Predicting substitutions in an antibody Fv against a DUF1330 domain-containing protein

The target is a DUF1330 domain-containing protein from Sphingomonadales.

Target sequence: MAAYFIASVTSHDDGWVADYQANVPPMVARFGGELICRSNQFERFEGEGAAPHYTVIIRFPAMADVQAFMACPDYAPFKVARIAGATSDIFAVAD

Starting antibody, VH and VL, each numbered sequentially along its chain: VH: QVQLVESGGGLVKPGGSLRLSCAASGFTSSKNATNWVRQAPGKGLEWVGRIISVATSVTTDHAAPVKGRFAISRDDSENTLYLQMNSLKTEDTAVYYCTTPIVVRDRGFFVPFAVWGQGTMVTVSS VL: DIQMTQSPSSLSASVGDRVTITCRAGQSVGNDVNWYQQKPGKAPKLLIYAADELASGVPSRFSGSGSGTDFTLTISSLQREDFATYYCQQYWAFTSFGGGTKVEIK

Computed backbone of the complex, before any changes:
Amino acid sequence: MAAYFIASVTSHDDGWVADYQANVPPMVARFGGELICRSNQFERFEGEGAAPHYTVIIRFPAMADVQAFMACPDYAPFKVARIAGATSDIFAVAD
Amino acid sequence: QVQLVESGGGLVKPGGSLRLSCAASGFTSSKNATNWVRQAPGKGLEWVGRIISVATSVTTDHAAPVKGRFAISRDDSENTLYLQMNSLKTEDTAVYYCTTPIVVRDRGFFVPFAVWGQGTMVTVSS
Amino acid sequence: DIQMTQSPSSLSASVGDRVTITCRAGQSVGNDVNWYQQKPGKAPKLLIYAADELASGVPSRFSGSGSGTDFTLTISSLQREDFATYYCQQYWAFTSFGGGTKVEIK
Repeated sequence: MAAYFIASVTSHDDGWVADYQANVPPMVARFGGELICRSNQFERFEGEGAAPHYTVIIRFPAMADVQAFMACPDYAPFKVARIAGATSDIFAVAD
Repeated sequence: QVQLVESGGGLVKPGGSLRLSCAASGFTSSKNATNWVRQAPGKGLEWVGRIISVATSVTTDHAAPVKGRFAISRDDSENTLYLQMNSLKTEDTAVYYCTTPIVVRDRGFFVPFAVWGQGTMVTVSS
Repeated sequence: DIQMTQSPSSLSASVGDRVTITCRAGQSVGNDVNWYQQKPGKAPKLLIYAADELASGVPSRFSGSGSGTDFTLTISSLQREDFATYYCQQYWAFTSFGGGTKVEIK
């Protein structure tokens, strides 16, 4: 069962962005993740809240692969940097 | 506005060494991941390598044809990226470009390989 | 390494023609694709990023489309200054470039 990793990000200090984008995609690929979409064109149909700066959708082979990526020690310093520089809403759903 | 200027190209014999410089001016985004790309005469674009920061350390990645022969370094106090080329071969003959991303500030959107220098020519010939 | 297969390798066209250039990635790269224009003796110039976003200062006759593995650059009405070589590039996992498309005057 595939799993879809969905991340909406609003950056407040862009100092983390270049390093994150250079290093994290190969880690995602190592766990079988494939980029479906990265977009800054947000449209809200229902609900409240500010638009994120961008949203990323990545398909993984299974939820276990999302969990392994998120727990990967190599990812941790980039995760810390992102949290320090941005507000994120990140979750995954199983197909 | 970020501007990049490469220098240090020239004629060198096979087996020789050369150091290229990429001076950056404008936004401090030059401290982000920065790449070297080359283009042999009449040929396409080929990635050479990059330098990036990970927490408090710096890492580099290189394309297979140059791994072990080329080394990338950065002097942040001078906003300058370097490419040290050793054990040069005739197939290393190319124009060498440095390139860096920009971030669209109102959206935090990352645009990689957005700014390019004008390039510096390296000719490796007997 | 994600291969980018660009076609055609060259084409001849007249001013006013609609030109279409394609790129195929060996695996999905989402929308992480740039398009460049390069004139002889000059550095590549970014035209399109994120597959379909027009770079600052680029004329609206240039457009990009596609996602996943198949990408297209379109010039809606070719101008004399558009005769150049065009490259695609993926930047999802490391980076790689297409082989280029030389657009020549006919």

Nothing here is measured: the structures are computed, and each substitution's effect is inferred from how a structure prediction model rates the interface.

1. Q: Three VL substitutions arrive together in the starting design: G30N and D32Y in CDR-L1, and F94E in CDR-L3. How does the set fare? A: It is expected to be a weaker binder, so the starting design remains the current lead. There, the backbone of VL G30 hydrogen-bonds with the backbone of target L35, VL D32 forms a salt bridge with target R38, and VL F94 packs against target P26. The variant has no reliably placed interface. Tyrosine cannot replace the acid's charge, which may contribute, but the three effects cannot be separated.

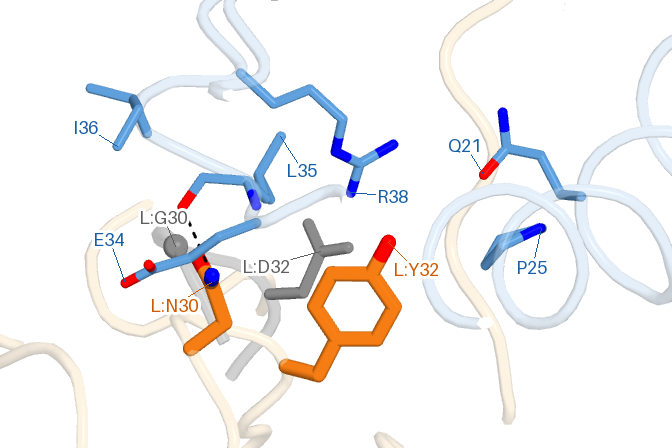
VL G30N and D32Y near target L35 and R38, with old side chains in gray, new ones in orange and target residues in blue. In every panel, a dashed line is a polar contact in that particular model; the text goes by what most predictions agree on, which may be fewer bonds.

2. Q: The next step combines R107G and F110Y in CDR-H3 with G30S in CDR-L1. What does the model make of it? A: The combination is less likely to bind, by the model, and is set aside. In the lead, the backbone of VH R107 hydrogen-bonds to target H53, VH F110 lies against target V17, A18 and Q21, and VL G30 pairs with target L35. None of these contacts can be traced with confidence afterward. Tyrosine adds a polar hydroxyl to a largely nonpolar contact, but its share of the loss is unknown.

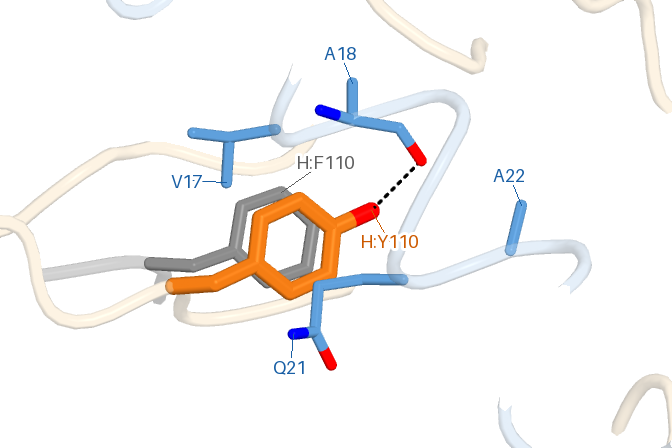
VH F110Y beside target V17, A18, Q21 and A22.

3. Q: What if F110Y is instead joined by N32D in CDR-H1 and S28N in CDR-L1? A: This trio, too, is predicted to be harmful, and the lead does not change. VH N32 only grazes target A18, whereas the side chain of VL S28 hydrogen-bonds to the backbone of target L35. The new contacts are too uncertain to read. Asparagine is polar like serine but larger, so its fit may differ; no single substitution can be blamed.

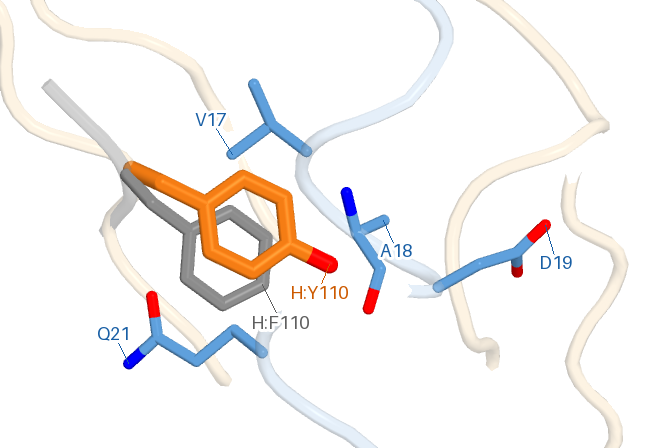
VH F110Y laid onto the earlier design's pose, near target V17, A18, D19 and Q21.

4. Q: Now a single substitution, F109S in CDR-H3. Does serine serve here? A: The model expects a weaker binder, and phenylalanine stays. VH F109 packs on target N40 and Y54 in the lead; with serine, the model gives no dependable placement. A likely reason is lost bulk, since serine is far too small to cover the same surface.

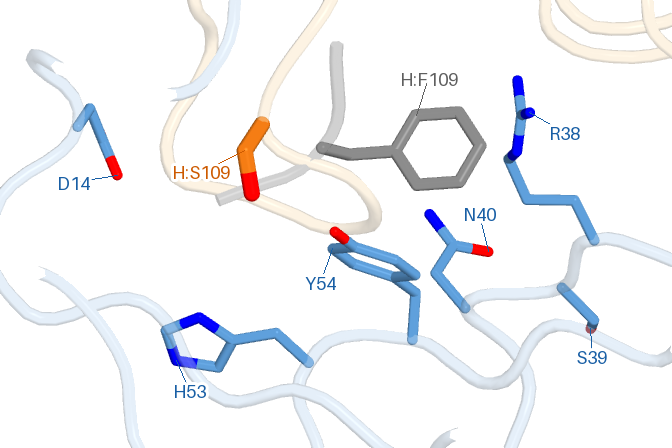
VH F109S with target D14, R38, S39, N40, H53 and Y54.

5. Q: In CDR-L1, G30D puts an acid where there was no side chain. What follows? A: By the model, the variant is less likely to bind, and it is not carried forward. VL G30 meets target L35 backbone to backbone, a contact no longer seen reliably with aspartate. Any side chain adds bulk at this close approach, which may be the difficulty.

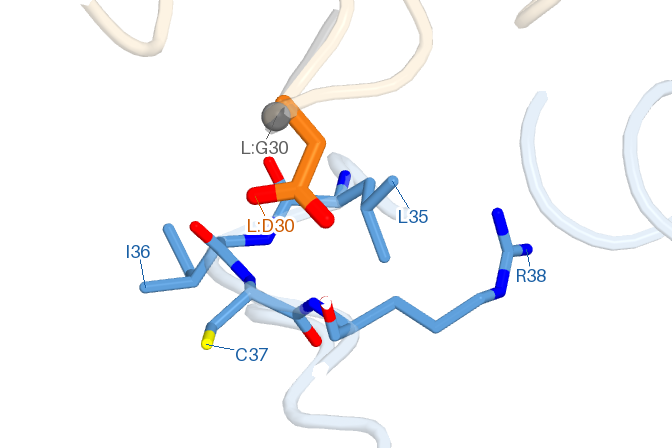
VL G30D laid onto the earlier design's pose, near target L35, I36, C37 and R38.

6. Q: F110D in CDR-H3 trades an aromatic ring for a charged group. How is it rated? A: It is predicted to be harmful, leaving the starting design in front. VH F110 rests on target V17, A18 and Q21, and the replacement yields no trustworthy interface. Aspartate is small and charged, probably a poor match for the nonpolar valine and alanine.

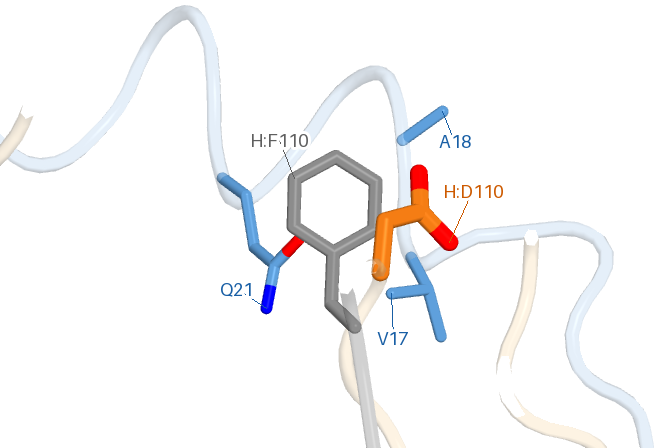
VH F110D with target V17, A18 and Q21.

7. Q: G30S in CDR-L1 is now tried alone. Does so small a side chain pass? A: A weaker binder is expected here as well, so glycine is kept. The lead's backbone pairing between VL G30 and target L35 is not confidently recovered. Serine is uncharged, so charge cannot be the whole problem with replacing this glycine; added size is the simpler inference.

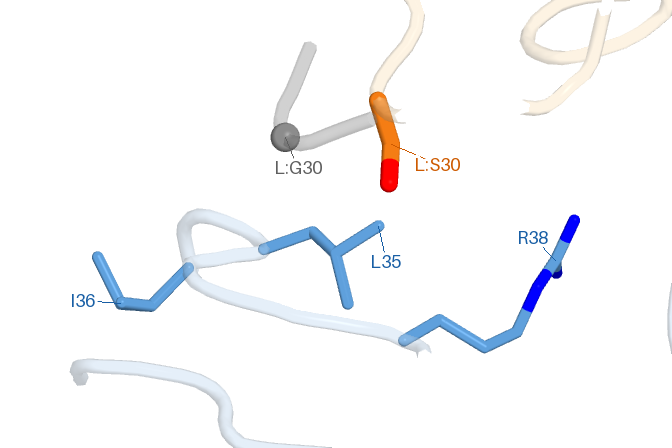
VL G30S near target L35, I36 and R38.

8. Q: D106H in CDR-H3 exchanges an acid for histidine. What is its effect? A: It is predicted to be helpful, and the variant becomes the current lead. The contacts do not explain why. VH D106 only brushes target H53, and VH H106 has no lasting target contact. Elsewhere, the VH R107 backbone bond to target H53, the VL G30 pairing with target L35 and the VL N31 packing on target R38 all disappear.

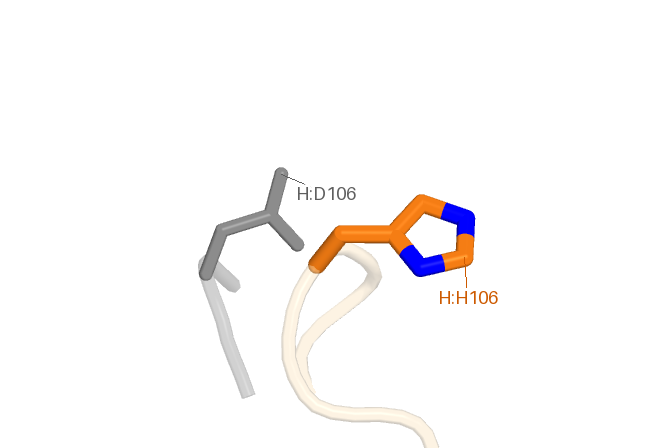
VH D106H, with no target residue close enough to be drawn.

9. Q: P112F, near the end of CDR-H3, is added to the new lead. What changes? A: The model expects a much stronger binder, and this design takes over as the lead. Neither VH P112 nor VH F112 holds a steady target contact, so any benefit is indirect. The pose shifts: VH V103 gains packing on target A18, while VH R105 gains a side-chain hydrogen bond to the backbone of target S11 and a backbone one to target H53. VH F109 leaves target N40, and VH F110 leaves target A18 and Q21.

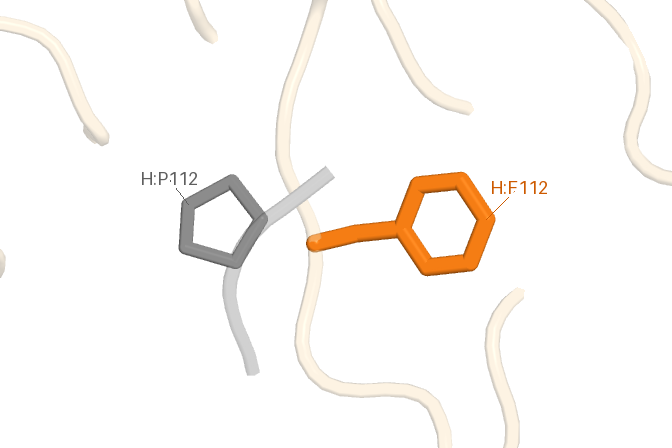
VH P112F, with the old binder laid onto the new pose and no target residue close enough to be drawn.

10. Q: V103I in CDR-H3 makes a greasy side chain slightly larger. Is that useful? A: No; it is predicted to be harmful, and valine remains. VH I103 keeps target A18 and adds target V17, but the pose moves. VH R50 no longer packs on target A22, and VH R105 loses its backbone bond to, and packing on, target H53, though another hydrogen bond to that histidine appears. The extra bulk may cost more nearby than it gains locally.

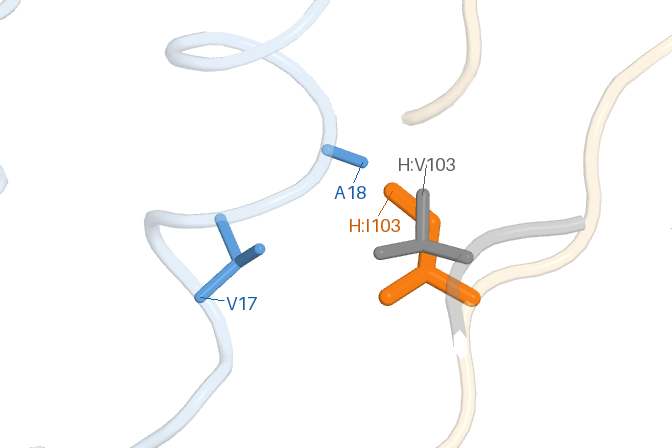
VH V103I with target V17 and A18.

11. Q: F109L keeps position 109 of CDR-H3 nonpolar but removes the ring. Is that enough? A: The variant is far less likely to bind, by the model, so the lead stands. VH F109 now packs on target S11, D14, V17, Q21, H53 and Y54; VH L109 reaches only target N40 and Y54. The backbone bonds from VH R105 to target H53 and from VH G108 to target R38 also vanish. With serine rejected earlier, a broad aromatic side chain seems to matter here.

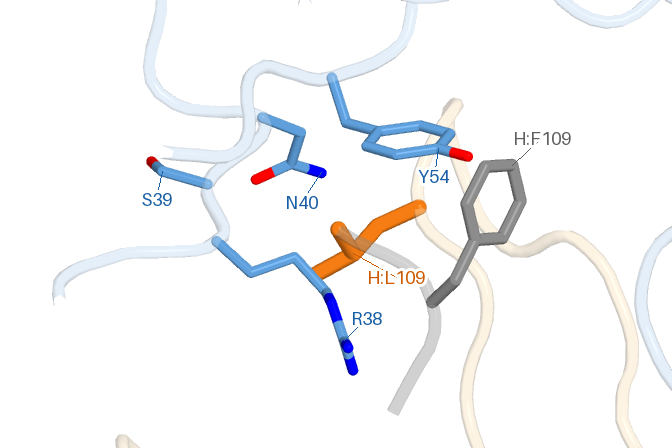
VH F109L, with the old binder laid onto the new pose, near target R38, S39, N40 and Y54.

12. Q: V54F in CDR-H2 offers a larger nonpolar surface. How does it do alone? A: A much weaker binder is expected, and the substitution is dropped. VH V54 touches target F78, while VH F54 covers target D19, P77, F78 and A81. That local gain accompanies a shifted pose in which VH R50 loses target A22 and VH R105 loses its backbone bond to target H53. More contact at one position evidently does not guarantee a better predicted interface.

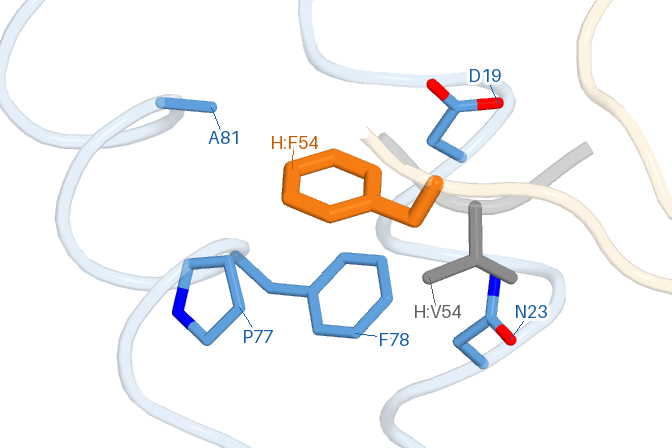
VH V54F with target D19, N23, P77, F78 and A81.

13. Q: G30S in CDR-L1 returns, this time in the improved lead. Does the new background rescue it? A: It does not: the substitution is predicted to be severely harmful, and glycine stays. VL G30 again pairs backbone to backbone with target L35 in this lead, and the serine variant has no clear pose. As before, even a small side chain may be too much.

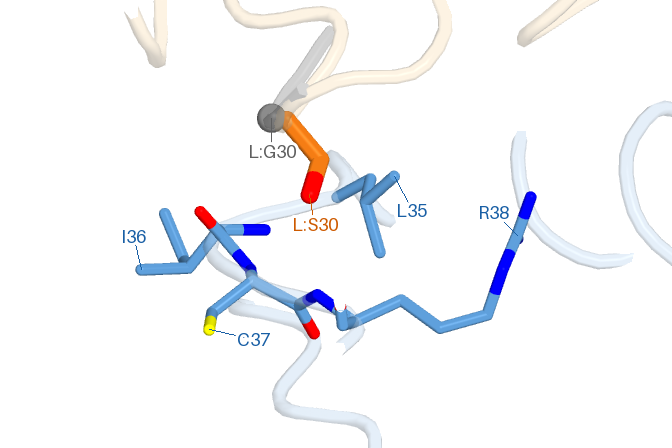
VL G30S laid onto the earlier design's pose, near target L35, I36, C37 and R38.

14. Q: R50Y and S53N in CDR-H2 are joined by R105G in CDR-H3. What is the verdict? A: This set is expected to be a far weaker binder and goes no further. VH R50 hydrogen-bonds to the backbone of target A22, and VH Y50 finds no steady partner. VH S53 merely skims target D19, and VH N53 does no better. VH R105 has a salt bridge with target D14 and bonds to target S11 and H53; VH G105 barely meets target D14. Glycine cannot supply arginine's charge, a plausible part of a loss that remains shared.

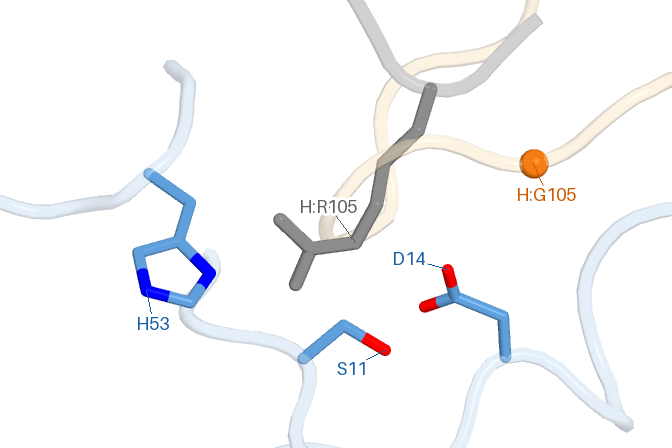
VH R105G near target S11, D14 and H53.

15. Q: The next trio is H106Q in CDR-H3, D32M in CDR-L1 and F94W in CDR-L3. Better or worse? A: Much less likely to bind, by the model, so the lead is unchanged. VH H106 makes only slight contact with target N40, VL D32 forms a salt bridge with target R38, and VL F94 packs on target P26. No firm pose shows what replaces them. Methionine has no charge to offer target R38, but the other two substitutions may also contribute.

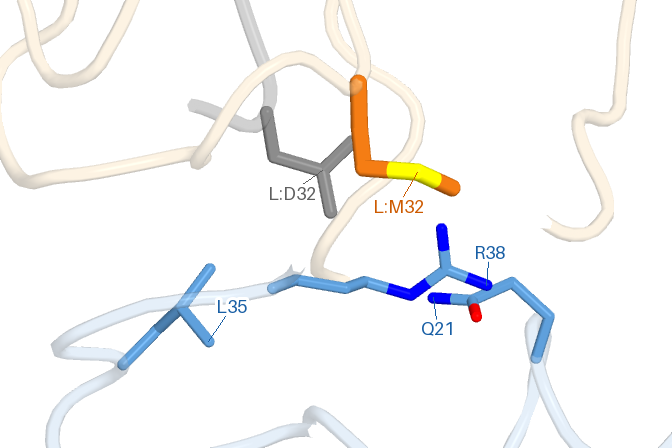
VL D32M with target Q21, L35 and R38.

16. Q: G108S in CDR-H3 adds a small polar side chain. Is it tolerated? A: Apparently not; it is predicted to be strongly harmful, and glycine is retained. The backbone of VH G108 hydrogen-bonds to target R38, whereas VH S108 only grazes target N40. VH R50 also loses its packing on target A22, and VH R105 its backbone bond to target H53. Even serine's modest bulk may disturb this stretch.

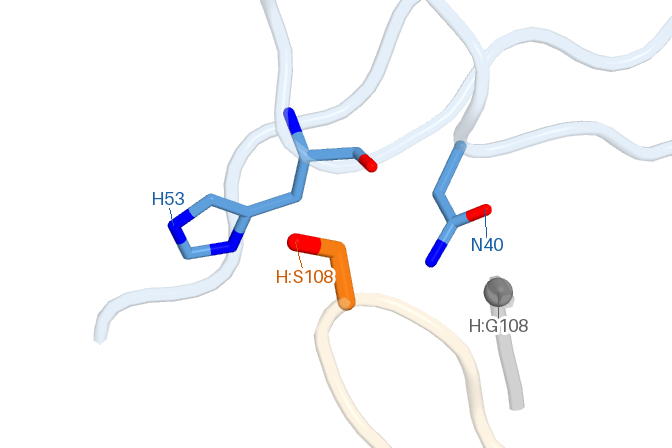
VH G108S, with the old binder laid onto the new pose, near target N40 and H53.

17. Q: V54F comes back beside S53R in CDR-H2, together with R107S in CDR-H3. How does this version compare? A: The trio is expected to be a stronger binder and becomes the current lead. VH R53 forms a salt bridge with target D19, and its backbone bonds to target N23. VH F54 packs on target N23, M27, D74 and F78, a different set from its solo trial. VH S107, like VH R107, makes only marginal contact. Opposite charges suit the new arginine and target D19, but the gain belongs to the combination.

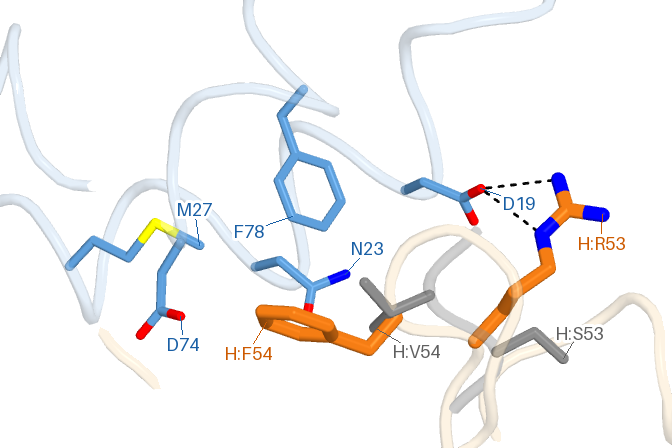
VH S53R and V54F with target D19, N23, M27, D74 and F78.

18. Q: A33P in CDR-H1 is the next substitution. Does proline belong here? A: The model predicts a weaker binder, and alanine stays. VH A33 has no steady target contact, while VH P33 packs on target A22. The contacts therefore do not explain the decline.

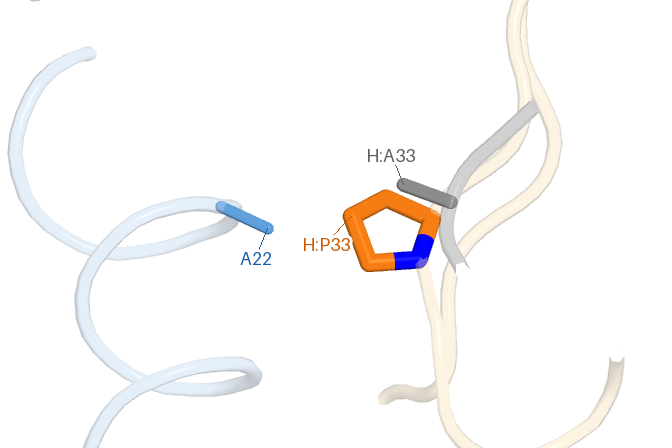
VH A33P near target A22.

The overall best is the lead from step 17, predicted to bind far better than the start. It carries VH S53R, V54F, D106H, R107S and P112F: VH: QVQLVESGGGLVKPGGSLRLSCAASGFTSSKNATNWVRQAPGKGLEWVGRIIRFATSVTTDHAAPVKGRFAISRDDSENTLYLQMNSLKTEDTAVYYCTTPIVVRHSGFFVFFAVWGQGTMVTVSS VL: DIQMTQSPSSLSASVGDRVTITCRAGQSVGNDVNWYQQKPGKAPKLLIYAADELASGVPSRFSGSGSGTDFTLTISSLQREDFATYYCQQYWAFTSFGGGTKVEIK

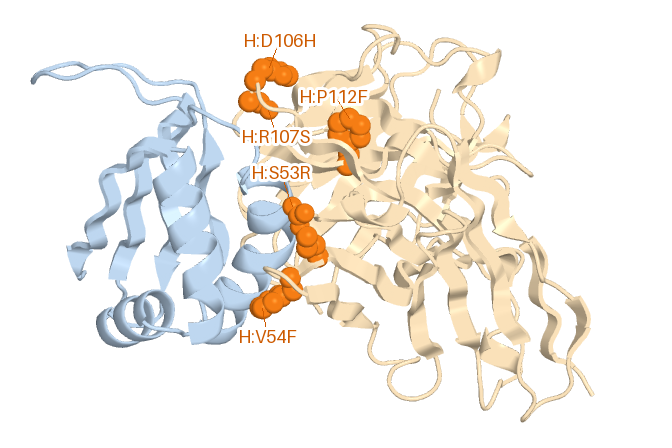
The whole final complex, with the target in pale blue, the binder in pale orange and the side chains that differ from the start as orange spheres.

What does this target want from a binder? The predictions favor a broad aromatic side chain at VH 109, where phenylalanine outperforms both serine and leucine. At VH 110, phenylalanine is preferred to aspartate; tyrosine was seen only in losing combinations. Glycine is favored at VH 108 and VL 30, where every replacement tried accompanies a loss.

Charge appears useful where it meets its opposite: VH R105 with target D14, VH R53 with target D19, and VL D32 with target R38. These remain tentative, because those positions changed only alongside others. So does the case for keeping VH R50, which bonds to the backbone of target A22, and VL F94, which packs on target P26. VL W92, never varied, covers target P25, V28, L35 and I58.

Avoid judging a substitution by its own contacts alone. VH V103I and V54F each gain local packing yet score as losses, while VH P112F helps without touching the target. VH F54 is favored only in the company of R53 and S107, so context deserves as much attention as chemistry.